# Mutating a minibinder against a tick ML domain protein

The starting design is a helical minibinder of 89 residues, and its target is a putative ML domain protein from the tick Rhipicephalus.

Target sequence: MNVDALAVFILVATLSAATAQIRNISFKNCGGTVKSVLIEPCSSEPCSIKRGDTARISMAFTSDQHSRTLRVGISAVLEDDLELRLPTTDTDGCRRRGIQCPIQQGADYTFKYDLEVKPIYPRLNTTAKLKLTGEKGTAACVLFPVRLV

Starting design: LYEELKKNMKEYFKENKSDESEQDELLIMLYMLGGDEDSELSEEELERFDNYFKKYYKENPEKTFDDFIKEGLKKFLKVLFYIIFFYFL

Predicted starting complex, target first:
């Protein structure tokens, strides 16, 4: 292997390993004014999230309410509209989520959520539902397909 | 409603001397099907749920999440029907 071929191989390997792909995904709106959903890592849709990895989700939305509180709900929506809430210990959208509460009507926010996919979770192809709820009801809600691999 | 059902399921476990695995399975199903945005798990409860899933798939490596849900839903509905019939009526 000559020096140029080795350098290209190392560069390609480091670029593949060092860069997580951020993808602006297609989503279905189920409430609020959602401008975009970014998921990292996501090389293609449906996003494939390896068990043991963390999916980093960013949702940009415009608030339609003043609210001192913001609650976070994440669910898997199976066929026949069976909704299964994901186990969580922290539903506070105002702490460590990129949101400074109170949220203000007409203001733009970027909600950030790190979803740990534990290695013990099963492989699953489903629709994820991400919902933010303020004092006056749903502030943002999106549905998007995902694969757990 | 979730907290009421959770309380009643714990009484059911006492009366029927349910083992820990059965209790965890049913409480998982209750949370997933009946929880809302105000329903949080304690760190202890989350660890118990994670340990249950770890054991379930270690013992049943061929089973899928659909298998877990189908099997768990049958057991859950039976217990839920018992609770509604005898504890709320």

Every structure here is computed, and every effect comes from comparing predicted interfaces rather than from measurement.

The binder lies along the target's residues 84 to 91, where a strand gives way to a loop. From binder helix 2, M32 and L33 rest on target L84, while Y31 lies against target R85 and P87. The binder loop that follows makes backbone hydrogen bonds along this stretch, and its D38 and E40 form salt bridges with target R71. Helix 3 reaches from target P87 and T89 to a second loop bearing K118, I120 and P122. Helix 4 sets F65 and I69 against a cluster of target leucines.

Each variant is made from the best design so far, called the parent, and compared with it.

Variant 1. When you put K54→A into the binder, predicted affinity for the target holds about level. The helix 3 lysine leans on target I120, and alanine keeps that contact, suggesting that the long, charged side chain adds little. Binder Y31 also picks up a hydrogen bond to target R85, but the starting design remains the parent.

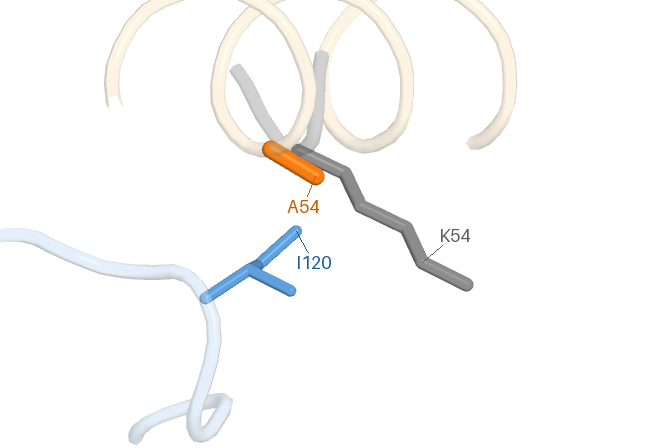
K54→A beside target I120, with the old side chain in gray, the new one in orange and the target in blue. Here and below, any dashes link polar atoms that lie close in one sampled model; a bond that most other predictions lack is treated as absent in the text.

Variant 2. Set against the parent, the D36→G variant is predicted to bind far more weakly. Binder D36 hydrogen-bonds to target R85 through its backbone, which glycine could also do, yet the variant has no reliable placement on the target. Glycine may make the loop too flexible to hold its binding shape.

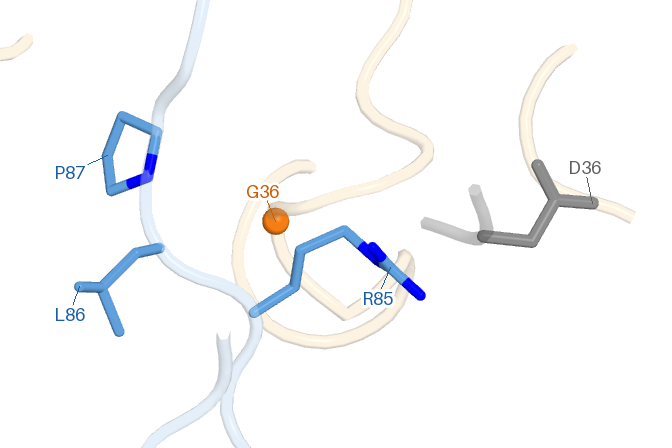
D36→G laid onto the parent's pose, near target R85, L86 and P87.

Variant 3. Together, Y31→H, E37→R and L41→F are likely very detrimental to binding. In the parent, Y31 and L41 both touch target P87, and E37 lies against target R71. The prediction no longer settles on a bound position. Placing one arginine beside another could cause repulsion, and the fit around P87 could suffer, but these effects cannot be separated.

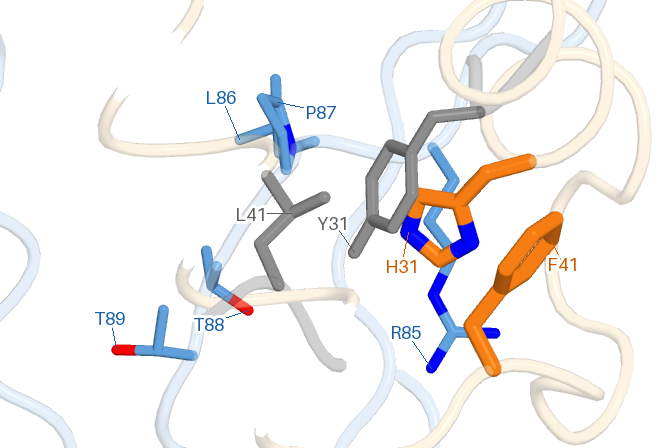
Y31→H and L41→F with the target stretch from R85 to T89.

Variant 4. Put Y31→H, D36→G and Y57→F into the binder, and computed affinity falls steeply. The parent's Y31 hydrogen-bonds to the backbone of target L86, and its Y57 rests on target P122, but the variant's contacts are too uncertain to read. Since D36→G is damaging alone, this says little about either tyrosine.

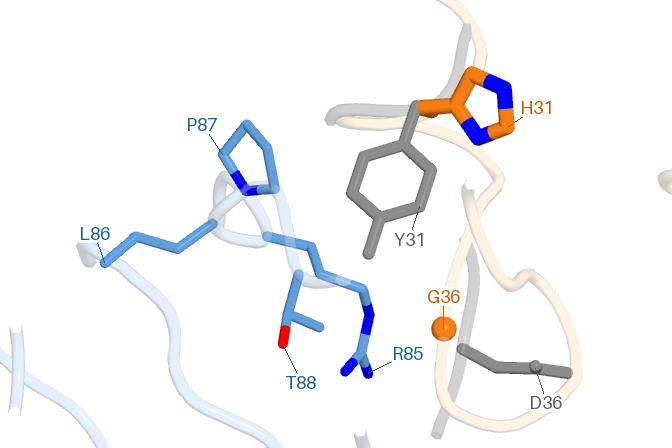
Y31→H and D36→G superimposed on the parent's pose, beside target R85 to T88.

Variant 5. The E37→P variant is compared with the parent, and its modelled binding is far inferior. Besides touching target R71, binder E37 makes a backbone hydrogen bond to target T91. With proline, no convincing complex emerges. Proline lacks a backbone NH and restricts backbone angles, either of which might disrupt this part of the loop.

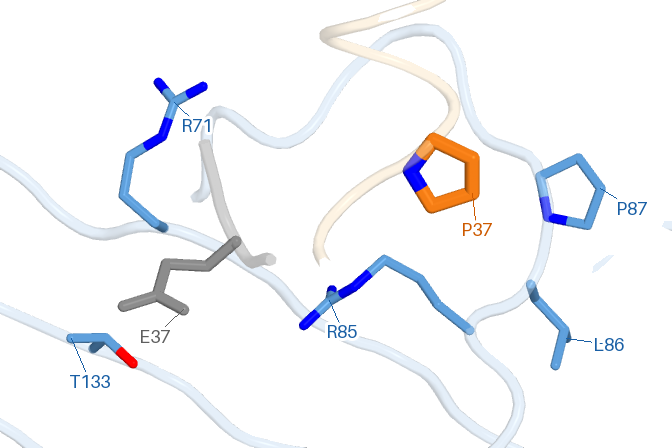
E37→P laid onto the parent's pose, with target R71, R85 to P87 and T133.

Variant 6. M32→G is expected to harm binding severely. The helix 2 methionine covers target L84 while its backbone pairs with that of target R85, and without it the binder's position becomes uncertain. Glycine offers the leucine no side chain and tends to destabilize helices, so both interactions may suffer.

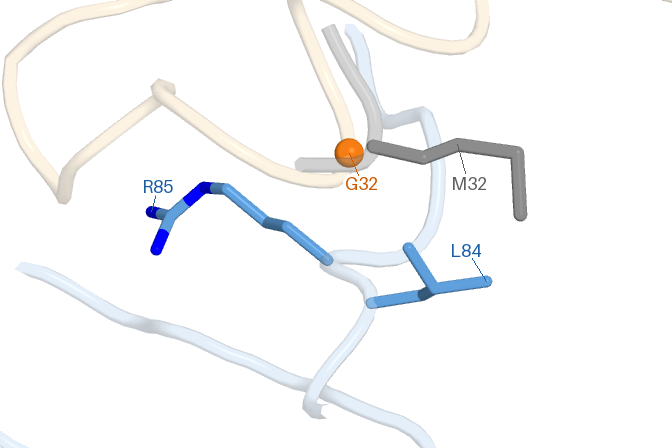
M32→G next to target L84 and R85.

Variant 7. With E40→N, L41→E and I69→V in the binder, predicted affinity drops sharply. Asparagine cannot keep E40's salt bridge to target R71, glutamate puts a charge where L41 meets the nonpolar ring of target P87, and valine shortens the reach toward target L84. Any of these could contribute, and there is no dependable bound structure to decide among them.

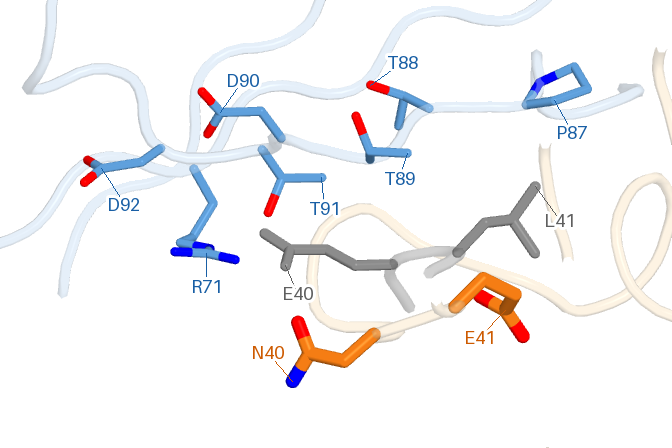
E40→N and L41→E overlaid on the parent's pose, with target R71 and P87 to D92.

Variant 8. The variant carrying E40→K, F53→Q and I69→V falls far below the parent in computed binding. Lysine reverses the charge facing target R71. Binder F53 only grazes target I120, although a polar replacement might disturb the binder's own packing. The variant cannot be placed with confidence, and no single mutation can be blamed.

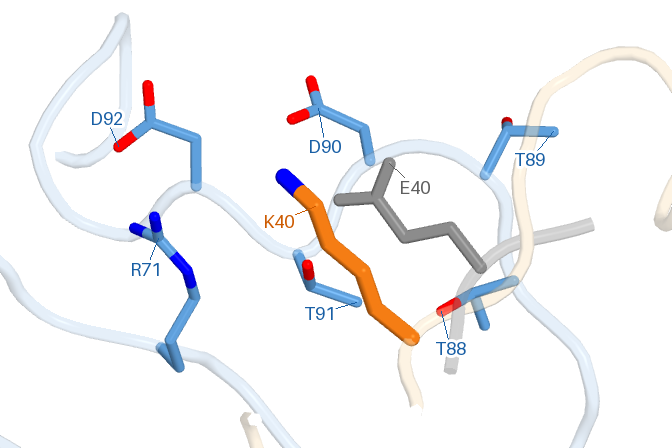
E40→K with target R71 and T88 to D92.

Variant 9. Relative to the parent, E40→R, L46→F and F65→L together are likely very costly for binding. A positive charge again replaces a partner of target R71. Binder L46, which sits on target P87 and T89, grows bulkier, while F65 shrinks where it spans target L78, L84, P122 and L124. No clear binding mode survives, and charge or fit could be responsible.

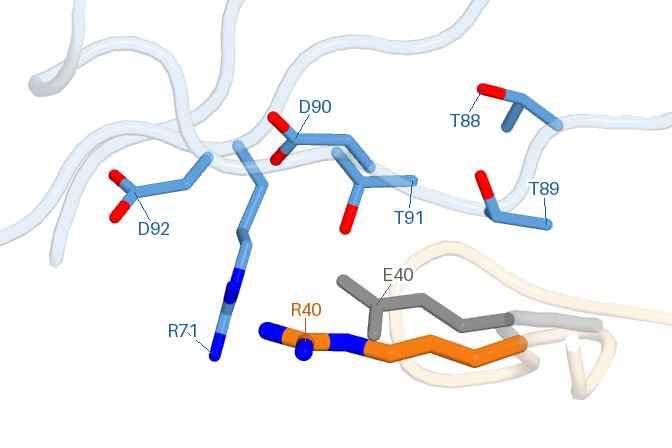
E40→R with target R71 and T88 to D92.

Variant 10. When you introduce M32→E, modelled affinity plunges, and the binder finds no definite seat on the target. Glutamate is close to methionine in length, but its charge is a poor match for target L84. Taken with the glycine result, this suggests that binder position 32 needs a hydrophobic side chain.

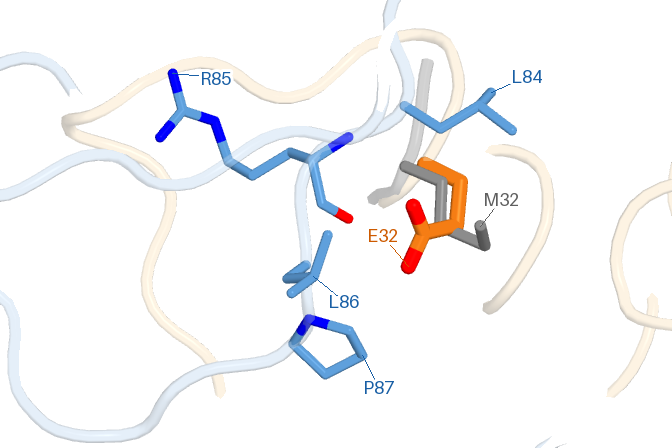
M32→E laid onto the parent's pose, beside target L84 to P87.

Variant 11. The E40→P variant is set against the parent, and its predicted binding is superior. Binder E40 bridges to target R71, touches T89 and hydrogen-bonds to T91, but it also sits close to the like charge of target D90. Proline keeps only the T89 contact. Elsewhere, binder Y31 gains packing on target L86 and binder E37 on target G73, while binder D36 loses its bond to target R85. A stiffer loop, perhaps helped by less repulsion, may outweigh the lost polar contacts. This variant becomes the parent.

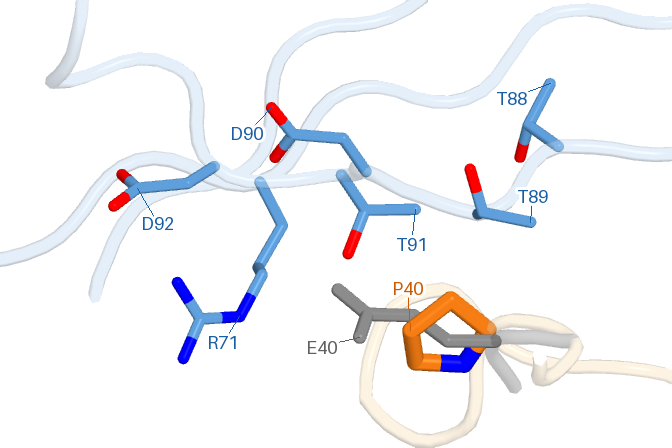
E40→P with target R71 and T88 to D92.

Variant 12. P40→G is likely highly detrimental to binding. The ring that rests on target T89 is gone, and the complex is no longer predicted with any assurance. Glycine avoids repulsion from target D90 just as proline does, so removing the charge is not enough. Proline's rigidity or packing probably matters.

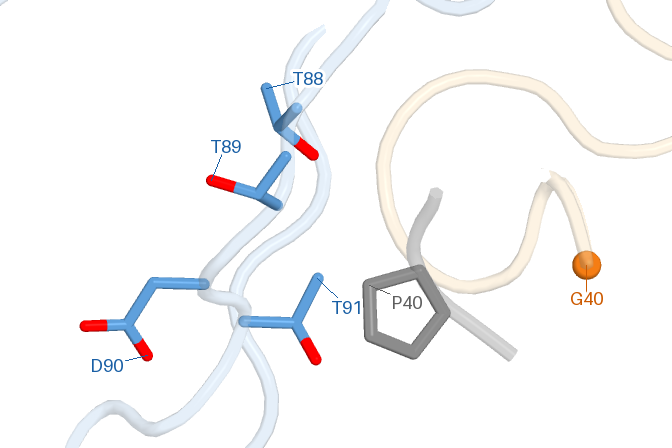
P40→G superimposed on the parent's pose, near target T88 to T91.

Variant 13. When you add K54→A, D66→E and Y82→K to the binder, predicted affinity rises. A54 still touches target I120. On helix 4, E66 just brushes target L124, where the aspartate has no steady contact, and position 82 makes no lasting contact as either tyrosine or lysine. Binder F49 now meets target P87, and binder F65 regains the contact with target L78 seen at the start. Meanwhile, binder Y31 loses its packing on target L86 and its hydrogen bonds to the L86 and T88 backbone. These shifts do not clearly explain the gain. K54→A alone is neutral in the starting design, and no single mutation can take the credit. All three pass into the new parent.

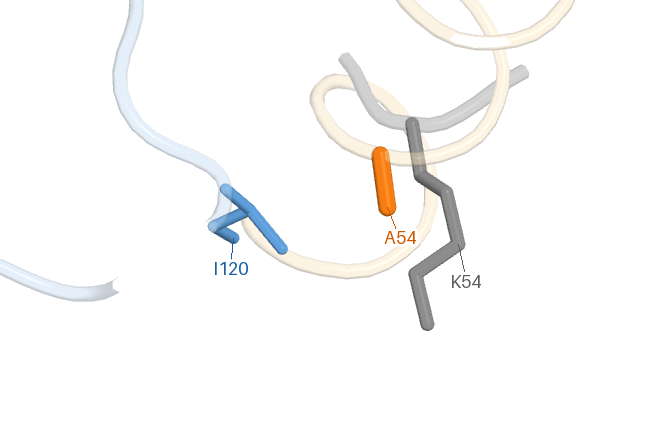
K54→A against target I120.

Variant 14. Next to the parent, the D50→E variant shows far poorer computed binding. On helix 3, D50 lies against target K118 and I120 and forms a salt bridge with the lysine. Glutamate keeps the charge and adds just one carbon, yet leaves the binder without a trustworthy placement. The site may demand the shorter reach of aspartate.

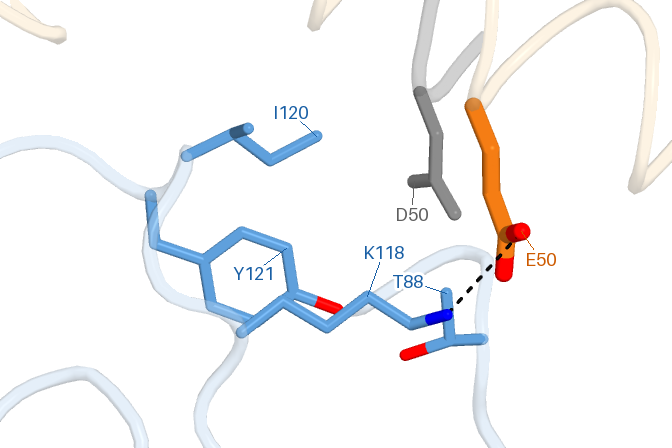
D50→E among target T88, K118, I120 and Y121.

Variant 15. F65→K is predicted to weaken binding greatly. The parent's phenylalanine nestles among target L78, L84, P122 and L124, and with lysine the bound arrangement is unresolved. Burying a charge in this nonpolar patch is probably expensive.

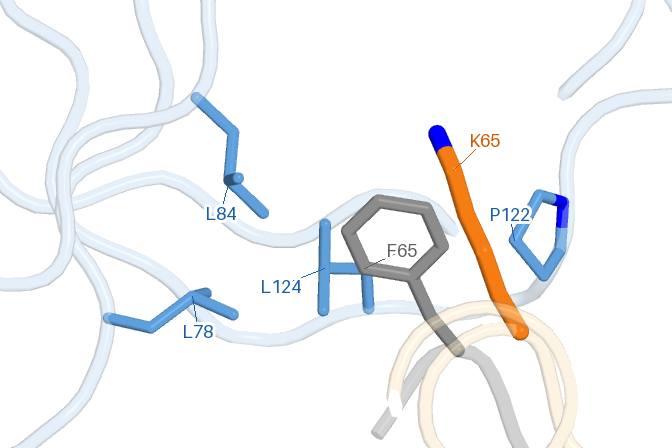
F65→K laid onto the parent's pose, among target L78, L84, P122 and L124.

Variant 16. Bring E25→G, L73→M and I83→V into the binder, and expected affinity falls a long way, with no well-defined complex. None of these binder positions steadily touches the target in the parent, so contacts do not explain the loss. A glycine in helix 2 or altered packing along helix 4 might unsettle the fold.

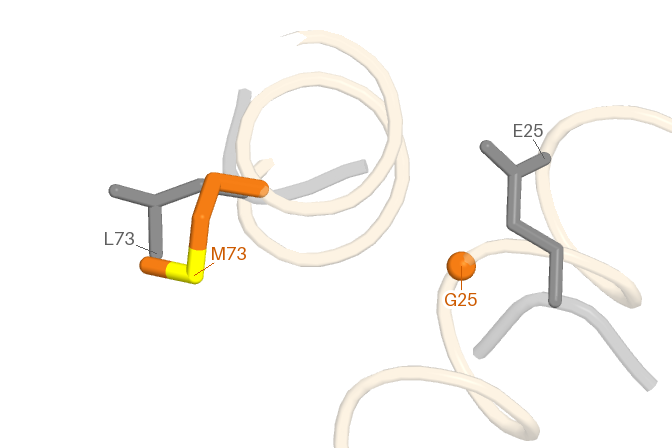
E25→G and L73→M overlaid on the parent's pose, with no target residue near enough to draw.

Variant 17. The I69→W variant is weighed against the parent, and its modelled binding is far inferior. Tryptophan keeps the isoleucine's contact with target L84 and also reaches target L82, but binder F65 loses touch with target L78. The large ring may crowd the patch and shift helix 4, costing more than the added contact returns. The parent is kept.

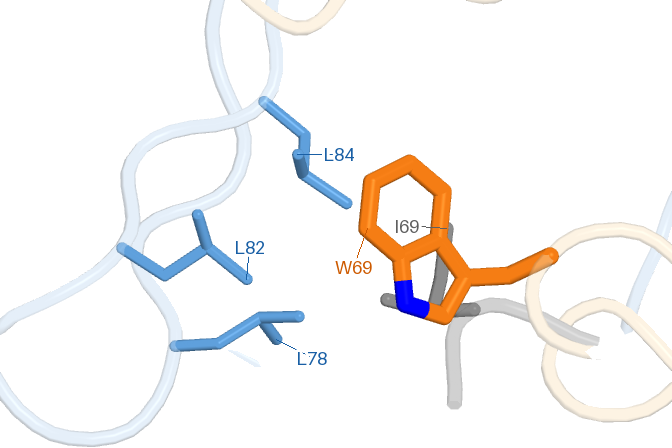
I69→W with target L78, L82 and L84.

The best design overall is variant 13, which carries E40→P, K54→A, D66→E and Y82→K. Its interface is modelled with confidence, and it is predicted to bind far better than the starting design.

Final design: LYEELKKNMKEYFKENKSDESEQDELLIMLYMLGGDEDSPLSEEELERFDNYFAKYYKENPEKTFEDFIKEGLKKFLKVLFKIIFFYFL

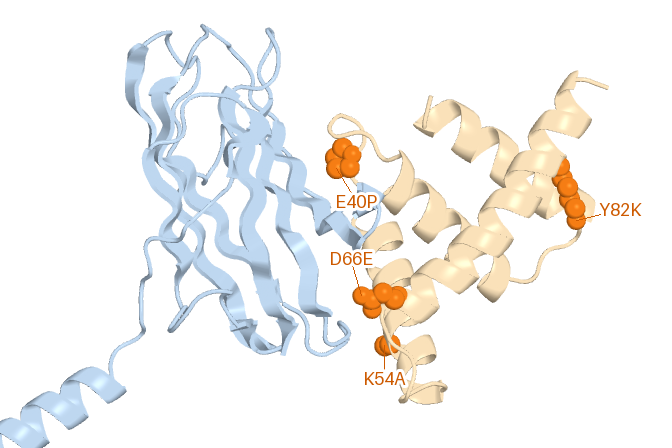
The final complex, with the target in pale blue, the binder in pale orange and the side chains that differ from the start as orange spheres.

The predictions favor a binder that covers this target's nonpolar surface with well-fitted hydrophobic side chains. Binder M32, L33 and I69 gather on target L84, and binder F65 fills the patch between it and target L78, P122 and L124. Binder Y31, L41, L46 and F49 surround target P87, though none is tested alone. For the target's positive charges, the best design supplies aspartates, with D38 facing R71 and D50 facing K118. Alanine is enough at binder position 54.

They also favor a loop that holds its backbone against target R85, T88 and T91, with proline at binder position 40 and with D36 and E37 retained. The changes to avoid, on these predictions, are glycine at binder positions 32, 36 or 40, proline at 37, a charge at 32 or 65, a longer acid at 50 and the bulk of tryptophan at 69.